The surface this binder covers on its target, a bacterial anti-sigma factor antagonist, consists of two helical stretches and the loops beside them. It mixes hydrophobic side chains with small polar residues and a few charges.

The target's sequence: MAELNIKERQAGDVVILDMGGRITIGEGSVTLRTAIRRLLEEGKKRILLNLAGVGYIDSSGIGELVSSYTAIGKEGGQLKLLNLTQKLQDLLAITKLLTVFDVYESETEALNSYK

The binder is a nanobody, and it starts from this sequence: EVQLVESGGGLVQPGGSLTLSCAASGFTIITFIPAWYRQAPGKKRELVAGIISERFSYYMDSVKGRFTISRDNAKNSVYLQMNSLRAEDTAVYYCAAIGFDDDKLVAYWGQGTLVTVSS

None of these designs has been made or tested, so every structure and binding effect is a prediction. Residues are numbered sequentially along each chain, without an antibody numbering scheme. Each candidate is built from, and compared with, the best so far, which we call the working design.

We begin in CDR2 with aspartate in place of Ser53, which computationally looks like a large upgrade. The serine only grazes target Ser59 and Gly63, and the aspartate adds just a light touch on Ser60, so its own contacts hardly explain the gain. The interface may settle differently: binder Thr31 now meets target Asp58, binder Leu105 reaches target Ile94, and binder Arg55 hydrogen-bonds to the backbone of target Gly63, although binder Ile52 loses a backbone hydrogen bond. Asp53 joins the working design.

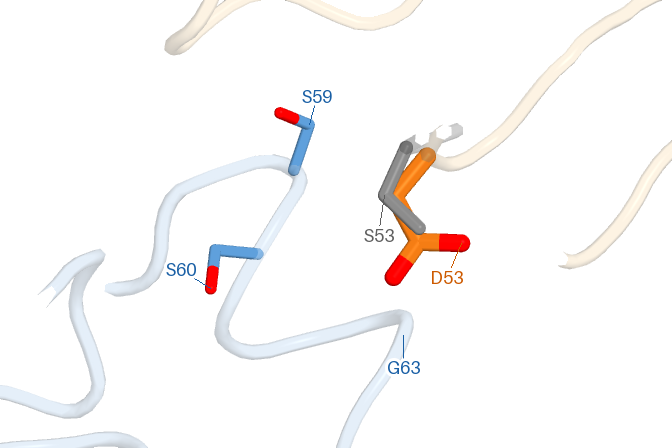
Aspartate in place of Ser53 near target Ser59, Ser60 and Gly63, with the old side chain gray, the new one orange and target residues blue. Only one of the repeated predictions is pictured each time, with dashes for its possible hydrogen bonds; only those that persist from model to model count as bonds in the text.

Against the working design, the candidate with arginine in place of Leu105 is predicted to bind far more weakly. This CDR3 leucine rests against target Asp90, Leu91 and Ile94, whereas the arginine version yields no reliable binding arrangement. A long, charged side chain probably suits this largely hydrophobic patch poorly, despite the nearby aspartate. Leu105 stays.

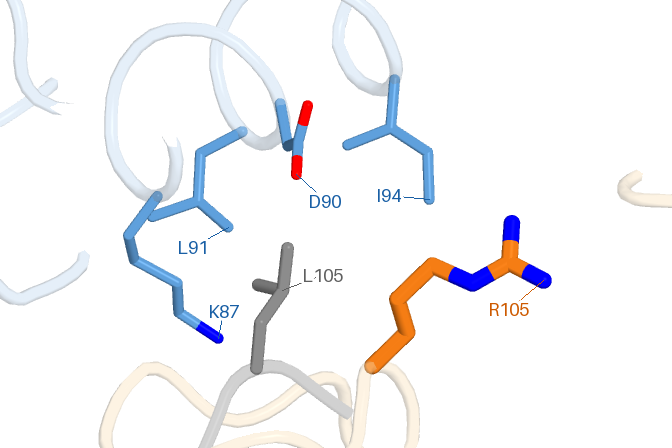
Arginine in place of Leu105, beside target Lys87, Asp90, Leu91 and Ile94.

Incorporating serine in place of Thr28 is expected to leave affinity about the same. Neither residue at this CDR1 position makes lasting contact with the target, so the missing methyl group presumably matters little. We keep the threonine.

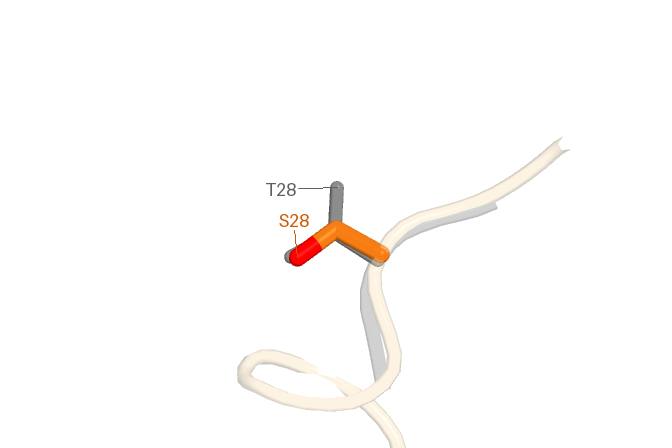
Serine in place of Thr28, with no target residue near enough to show.

Checked in silico, leucine in place of Ile52 looks like a wash. Both isomers lie against target Ile62 and Leu97, and leucine adds contact with Gly63 and a backbone hydrogen bond to Ser59. Elsewhere, binder Tyr37 and Arg71 gain hydrogen bonds while Ile30 and Arg55 each lose one. The exchanges seem to cancel, and Ile52 remains.

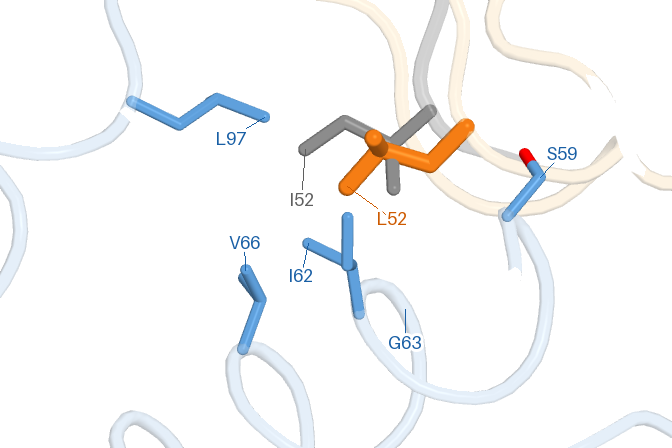
Leucine in place of Ile52, among target Ser59, Ile62, Gly63, Val66 and Leu97.

With proline in place of Tyr58, the candidate is modelled as a much weaker binder than the working design. This CDR2 tyrosine covers target Thr95 and Leu97 and hydrogen-bonds to the Thr95 backbone. Proline has neither the aromatic ring nor the hydroxyl, and it restricts the binder's backbone, any of which could explain why no dependable complex emerges. The change is dropped.

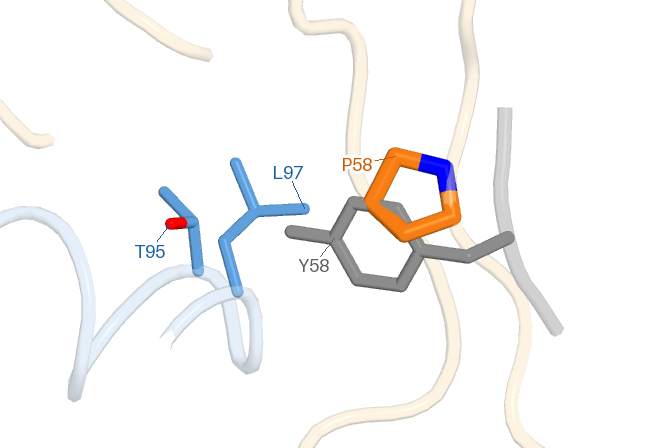
Proline in place of Tyr58, next to target Thr95 and Leu97.

Combining isoleucine in place of Thr31, tyrosine in place of Phe32, glycine in place of Arg55 and arginine in place of Ser57 is predicted to reduce affinity. Binder positions 31 and 32 lose their backbone hydrogen bonds to target Ser59, and contact with target Asp58 fades. Gly55 gives up the arginine's salt bridge to target Glu64 and hydrogen bond to Gly63, while binder position 57 has no stable contact either way. We cannot single out one culprit, and none of the four is kept.

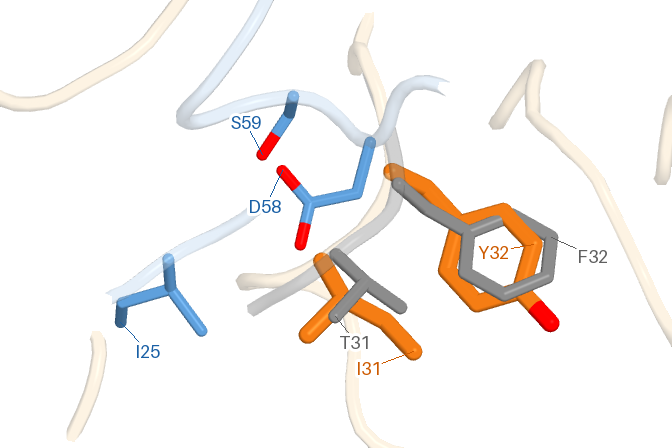
Isoleucine in place of Thr31 and tyrosine in place of Phe32, near target Ile25, Asp58 and Ser59.

Now take arginine in place of Asp53, tryptophan in place of Ile98, tyrosine in place of Phe100 and arginine in place of Leu105: in silico, this looks like a large downgrade. In the working design, Ile98 sits on target Ile94 and Thr95, and binder Phe100 on target Tyr56, Lys87 and Leu91. The candidate cannot be placed with confidence. Arg105 alone has the same effect, so we learn little about the other three changes, and we discard the set.

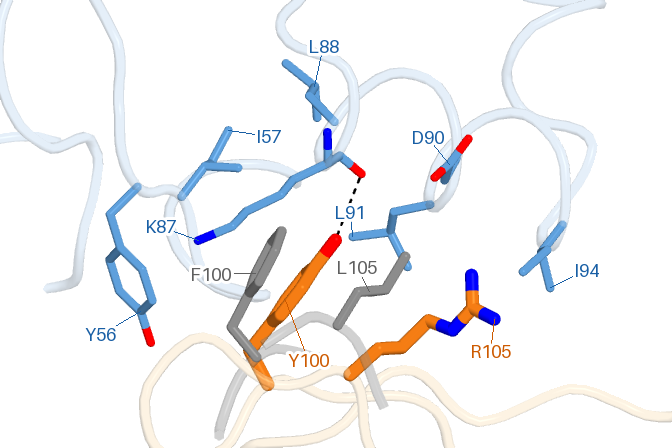
Tyrosine in place of Phe100 and arginine in place of Leu105, with target residues including Tyr56, Lys87, Leu91 and Ile94.

Relative to the working design, a candidate with valine in place of Ile33, glutamate in place of Asp53, glutamate in place of Ile98 and glutamine in place of Gly99 is computed to bind far more weakly. Its position on the target is uncertain. Shortening binder Ile33 may loosen its fit against target Ser59, Ile62 and Thr95, and Glu98 would bring a charge up to hydrophobic target Ile94. Neither effect is isolated, and the working design stands.

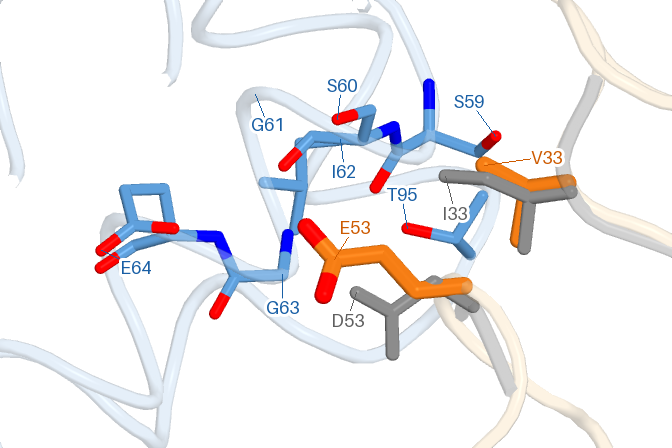
Valine in place of Ile33 and glutamate in place of Asp53, overlaid on the working design's pose near target Ser59 through Glu64 and Thr95.

Putting threonine in place of Phe32 is expected to cut affinity sharply. The backbone hydrogen bond to target Ser59 survives, but farther away binder Leu47 leaves target Lys96 and binder Tyr58 loses its hydrogen bond to target Thr95. The phenyl ring may support the shape of CDR1 and so affect how the whole binder sits. Phe32 is retained.

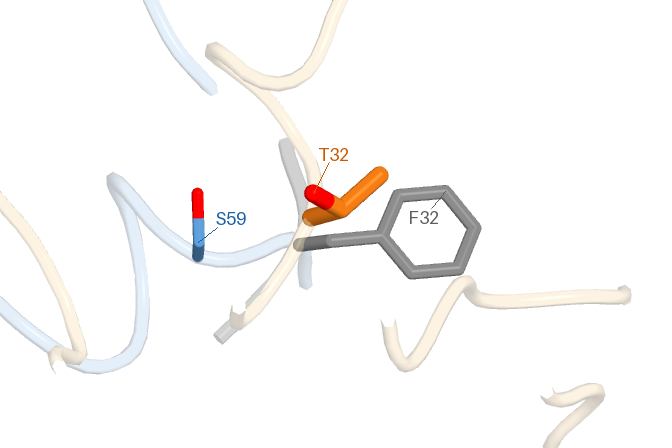
Threonine in place of Phe32, beside target Ser59.

When modelled, histidine in place of Phe32 looks like a downgrade. The backbone bond to target Ser59 again persists, and the contacts do not explain the loss. Since histidine costs less than threonine, a flat ring may be a partial substitute, with a nonpolar one preferred. We stay with phenylalanine.

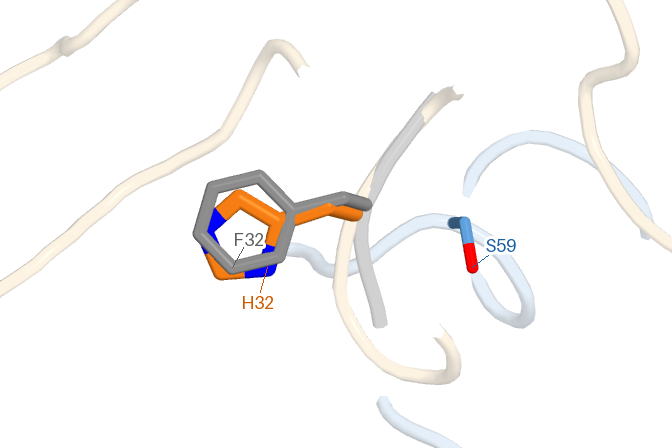
Histidine in place of Phe32, beside target Ser59.

The candidate with serine in place of Ile30 is predicted to bind about as well as the working design. It loses the isoleucine's contact with target Ile25 but keeps the backbone hydrogen bond to Ser59, while a few contacts elsewhere come and go. The touch on target Ile25 appears dispensable, but with nothing gained, Ile30 stays.

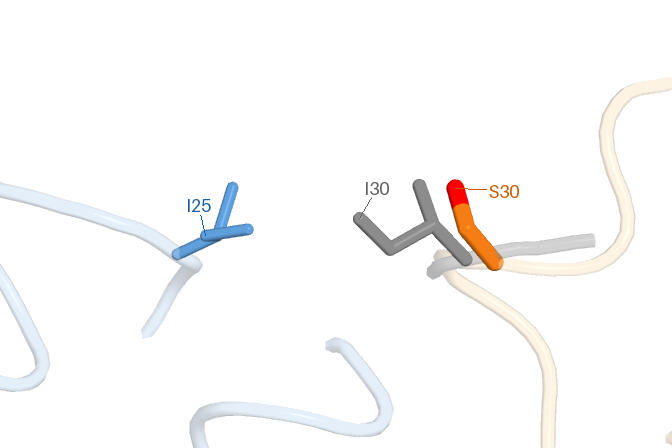
Serine in place of Ile30, near target Ile25.

Introducing histidine in place of Arg55 is computed to lower affinity. The arginine, although close to the like charge of target Arg33, forms a salt bridge with target Glu64 and a hydrogen bond to the Gly63 backbone. Histidine, shorter and mostly neutral, makes no lasting contact. Binder Ile52 regains its backbone bond to target Ser59, but that apparently falls short of compensating, and we set the change aside.

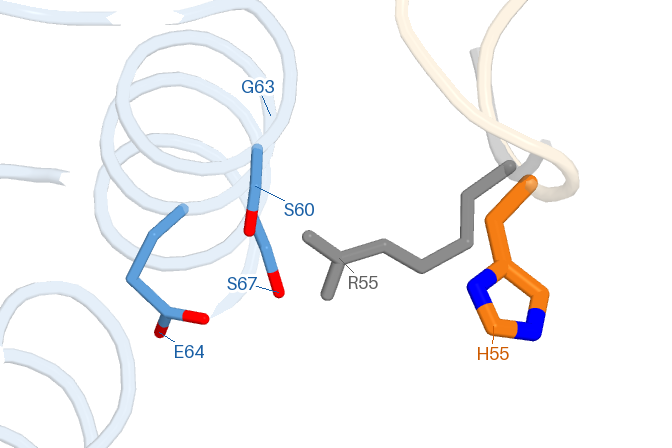
Histidine in place of Arg55, facing target Ser60, Gly63, Glu64 and Ser67.

Checked computationally, leucine in place of Pro34 looks like a large upgrade. Neither residue at this CDR1 position holds a contact with the target, so the effect is probably indirect. Replacing proline frees the backbone and restores an amide hydrogen, and leucine may fill the binder's own interior better. At the interface, framework Tyr37 gains a hydrogen bond to the backbone of target Ile94, while binder Phe100 slips off target Leu91. Leu34 is carried forward.

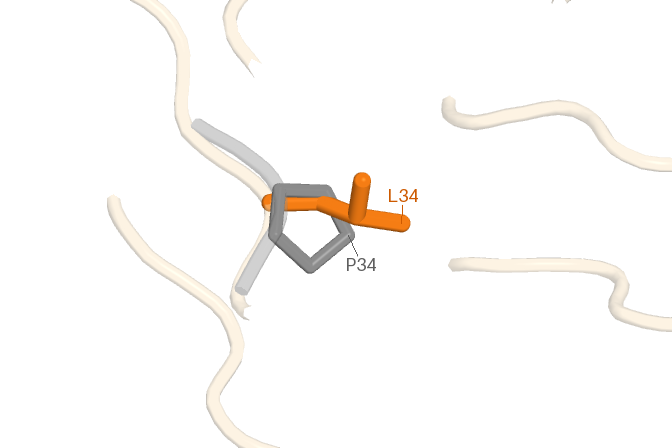
Leucine in place of Pro34, with no target residue close enough to draw.

Against this working design, the candidate with serine in place of Ile30, glycine in place of Thr31, valine in place of Ile33 and valine in place of Ile52 is predicted to be the weaker binder. All four side chains shrink. The three CDR1 positions lose their contacts with target Ile25, Asp58 and Ile62, although binder Val52 still reaches target Ile62 and Leu97. Binder Phe56 also withdraws from target Gly63 and Ser67. Thinner packing overall is a plausible cause, and we keep none of these changes.

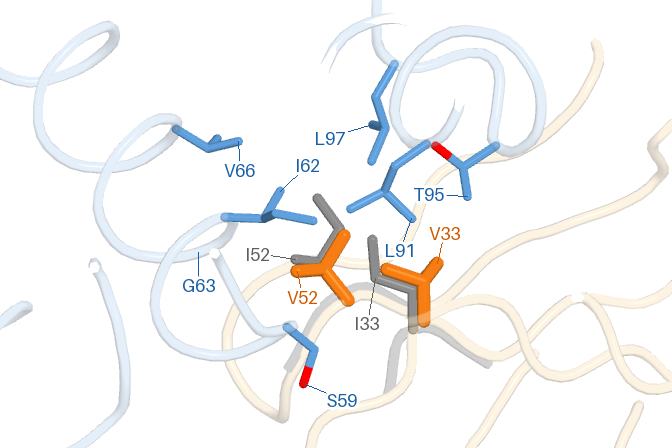
Valine in place of both Ile52 and Ile33, with target residues including Ser59, Ile62, Thr95 and Leu97.

Incorporating glutamine in place of Arg55, tryptophan in place of Phe56, leucine in place of Ile98 and leucine in place of Phe100 is expected to raise affinity. Binder Trp56 keeps the phenylalanine's contacts with target Gly63, Val66 and Ser67, extends to Thr70, and hydrogen-bonds to Ser67 and the Gly63 backbone. Binder Gln55 merely brushes target Ser67, giving up the salt bridge but also the like-charge approach to target Arg33. Binder Leu98 holds target Ile94 and Thr95, while binder Leu100 takes over the contact with target Leu91. The larger indole ring is an appealing explanation, but the credit belongs to the group, and all four enter the working design.

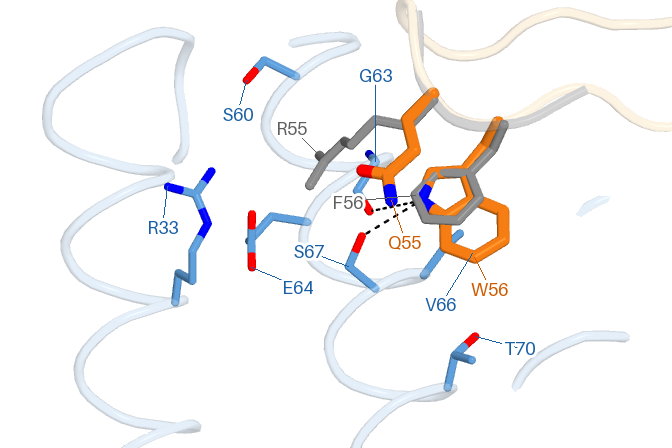
Tryptophan in place of Phe56 and glutamine in place of Arg55, with target residues including Arg33, Gly63, Glu64, Ser67 and Thr70.

In silico, tyrosine in place of Leu100 looks like a large downgrade. Both residues nestle against target Tyr56, Lys87 and Leu91, and the tyrosine even adds hydrogen bonds to the backbone of target Lys87 and Leu88, while binder Leu47 loses touch with target Thr95. These contacts do not account for so large a loss. Perhaps burying a hydroxyl here costs more than its bonds repay. Leu100 stays.

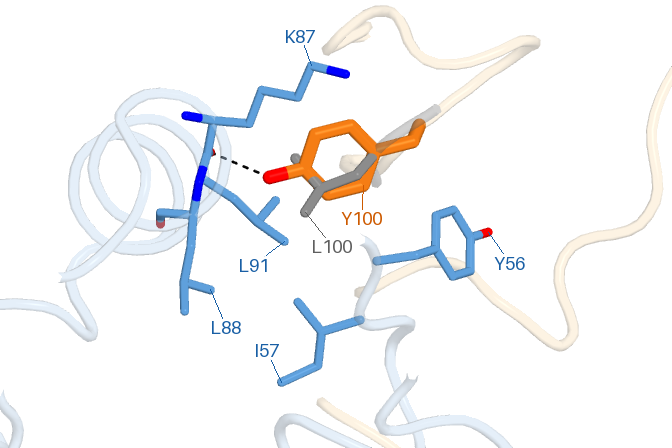
Tyrosine in place of Leu100, among target Tyr56, Ile57, Lys87, Leu88 and Leu91.

With valine in place of Ile52 as its only change, the candidate is modelled as binding more weakly than the working design. The shorter side chain keeps target Ile62 and picks up Ser59 but loses Leu97. Binder Trp56 now contacts that leucine and forfeits its hydrogen bonds to target Gly63 and Ser67. Since leucine is tolerated at binder position 52, bulk there may help hold the neighbouring aromatic ring in place. We keep the isoleucine.

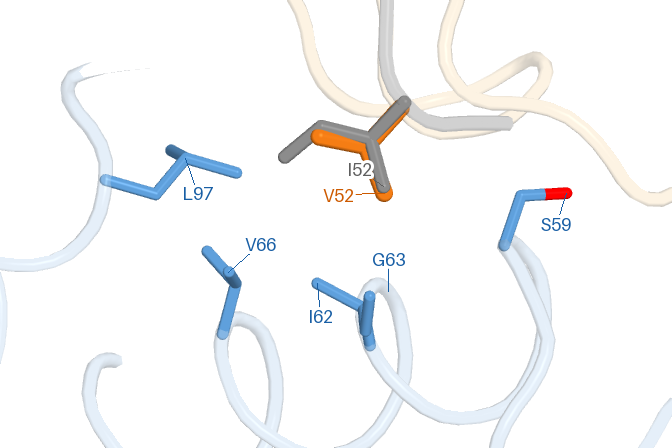
Valine in place of Ile52, among target Ser59, Ile62, Gly63, Val66 and Leu97.

The best design overall carries Leu34, Asp53, Gln55, Trp56, Leu98 and Leu100. It is predicted to bind far better than the start, and its interface is modelled with confidence.

Its sequence: EVQLVESGGGLVQPGGSLTLSCAASGFTIITFILAWYRQAPGKKRELVAGIIDEQWSYYMDSVKGRFTISRDNAKNSVYLQMNSLRAEDTAVYYCAALGLDDDKLVAYWGQGTLVTVSS

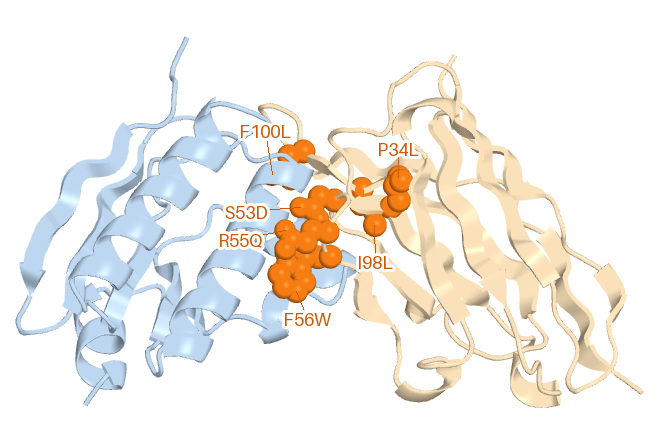
The whole final complex, with the target pale blue, the binder pale orange and side chains that differ from the start shown as orange spheres.

What, then, does this target want? Around target Leu91, Ile94, Thr95 and Leu97, the predictions favor hydrophobic cover, supplied by binder leucines at 47, 98, 100 and 105, with binder Tyr37 and Tyr58 hydrogen-bonding to the target's backbone. On the other helix, they favor CDR1 backbone bonds to target Ser59 and aliphatic side chains against target Ile62, namely isoleucine at binder position 33 and isoleucine or leucine at 52. A large aromatic at binder position 56 spans target Gly63 to Thr70. Residues with little side-chain contact matter too, with Phe32, Leu34 and Asp53 preferred in the binder, while its positions 28 and 30 each tolerate serine.

In the binder, the predictions disfavor arginine at 105, proline at 34 or 58, tyrosine at 100, valine at 52 and polar replacements at 32. Giving up Arg55 fares well only in the set of changes that includes Trp56. Extra hydrogen bonds alone do not ensure stronger predicted binding, because each side chain apparently must also suit its surroundings and support the binder's shape.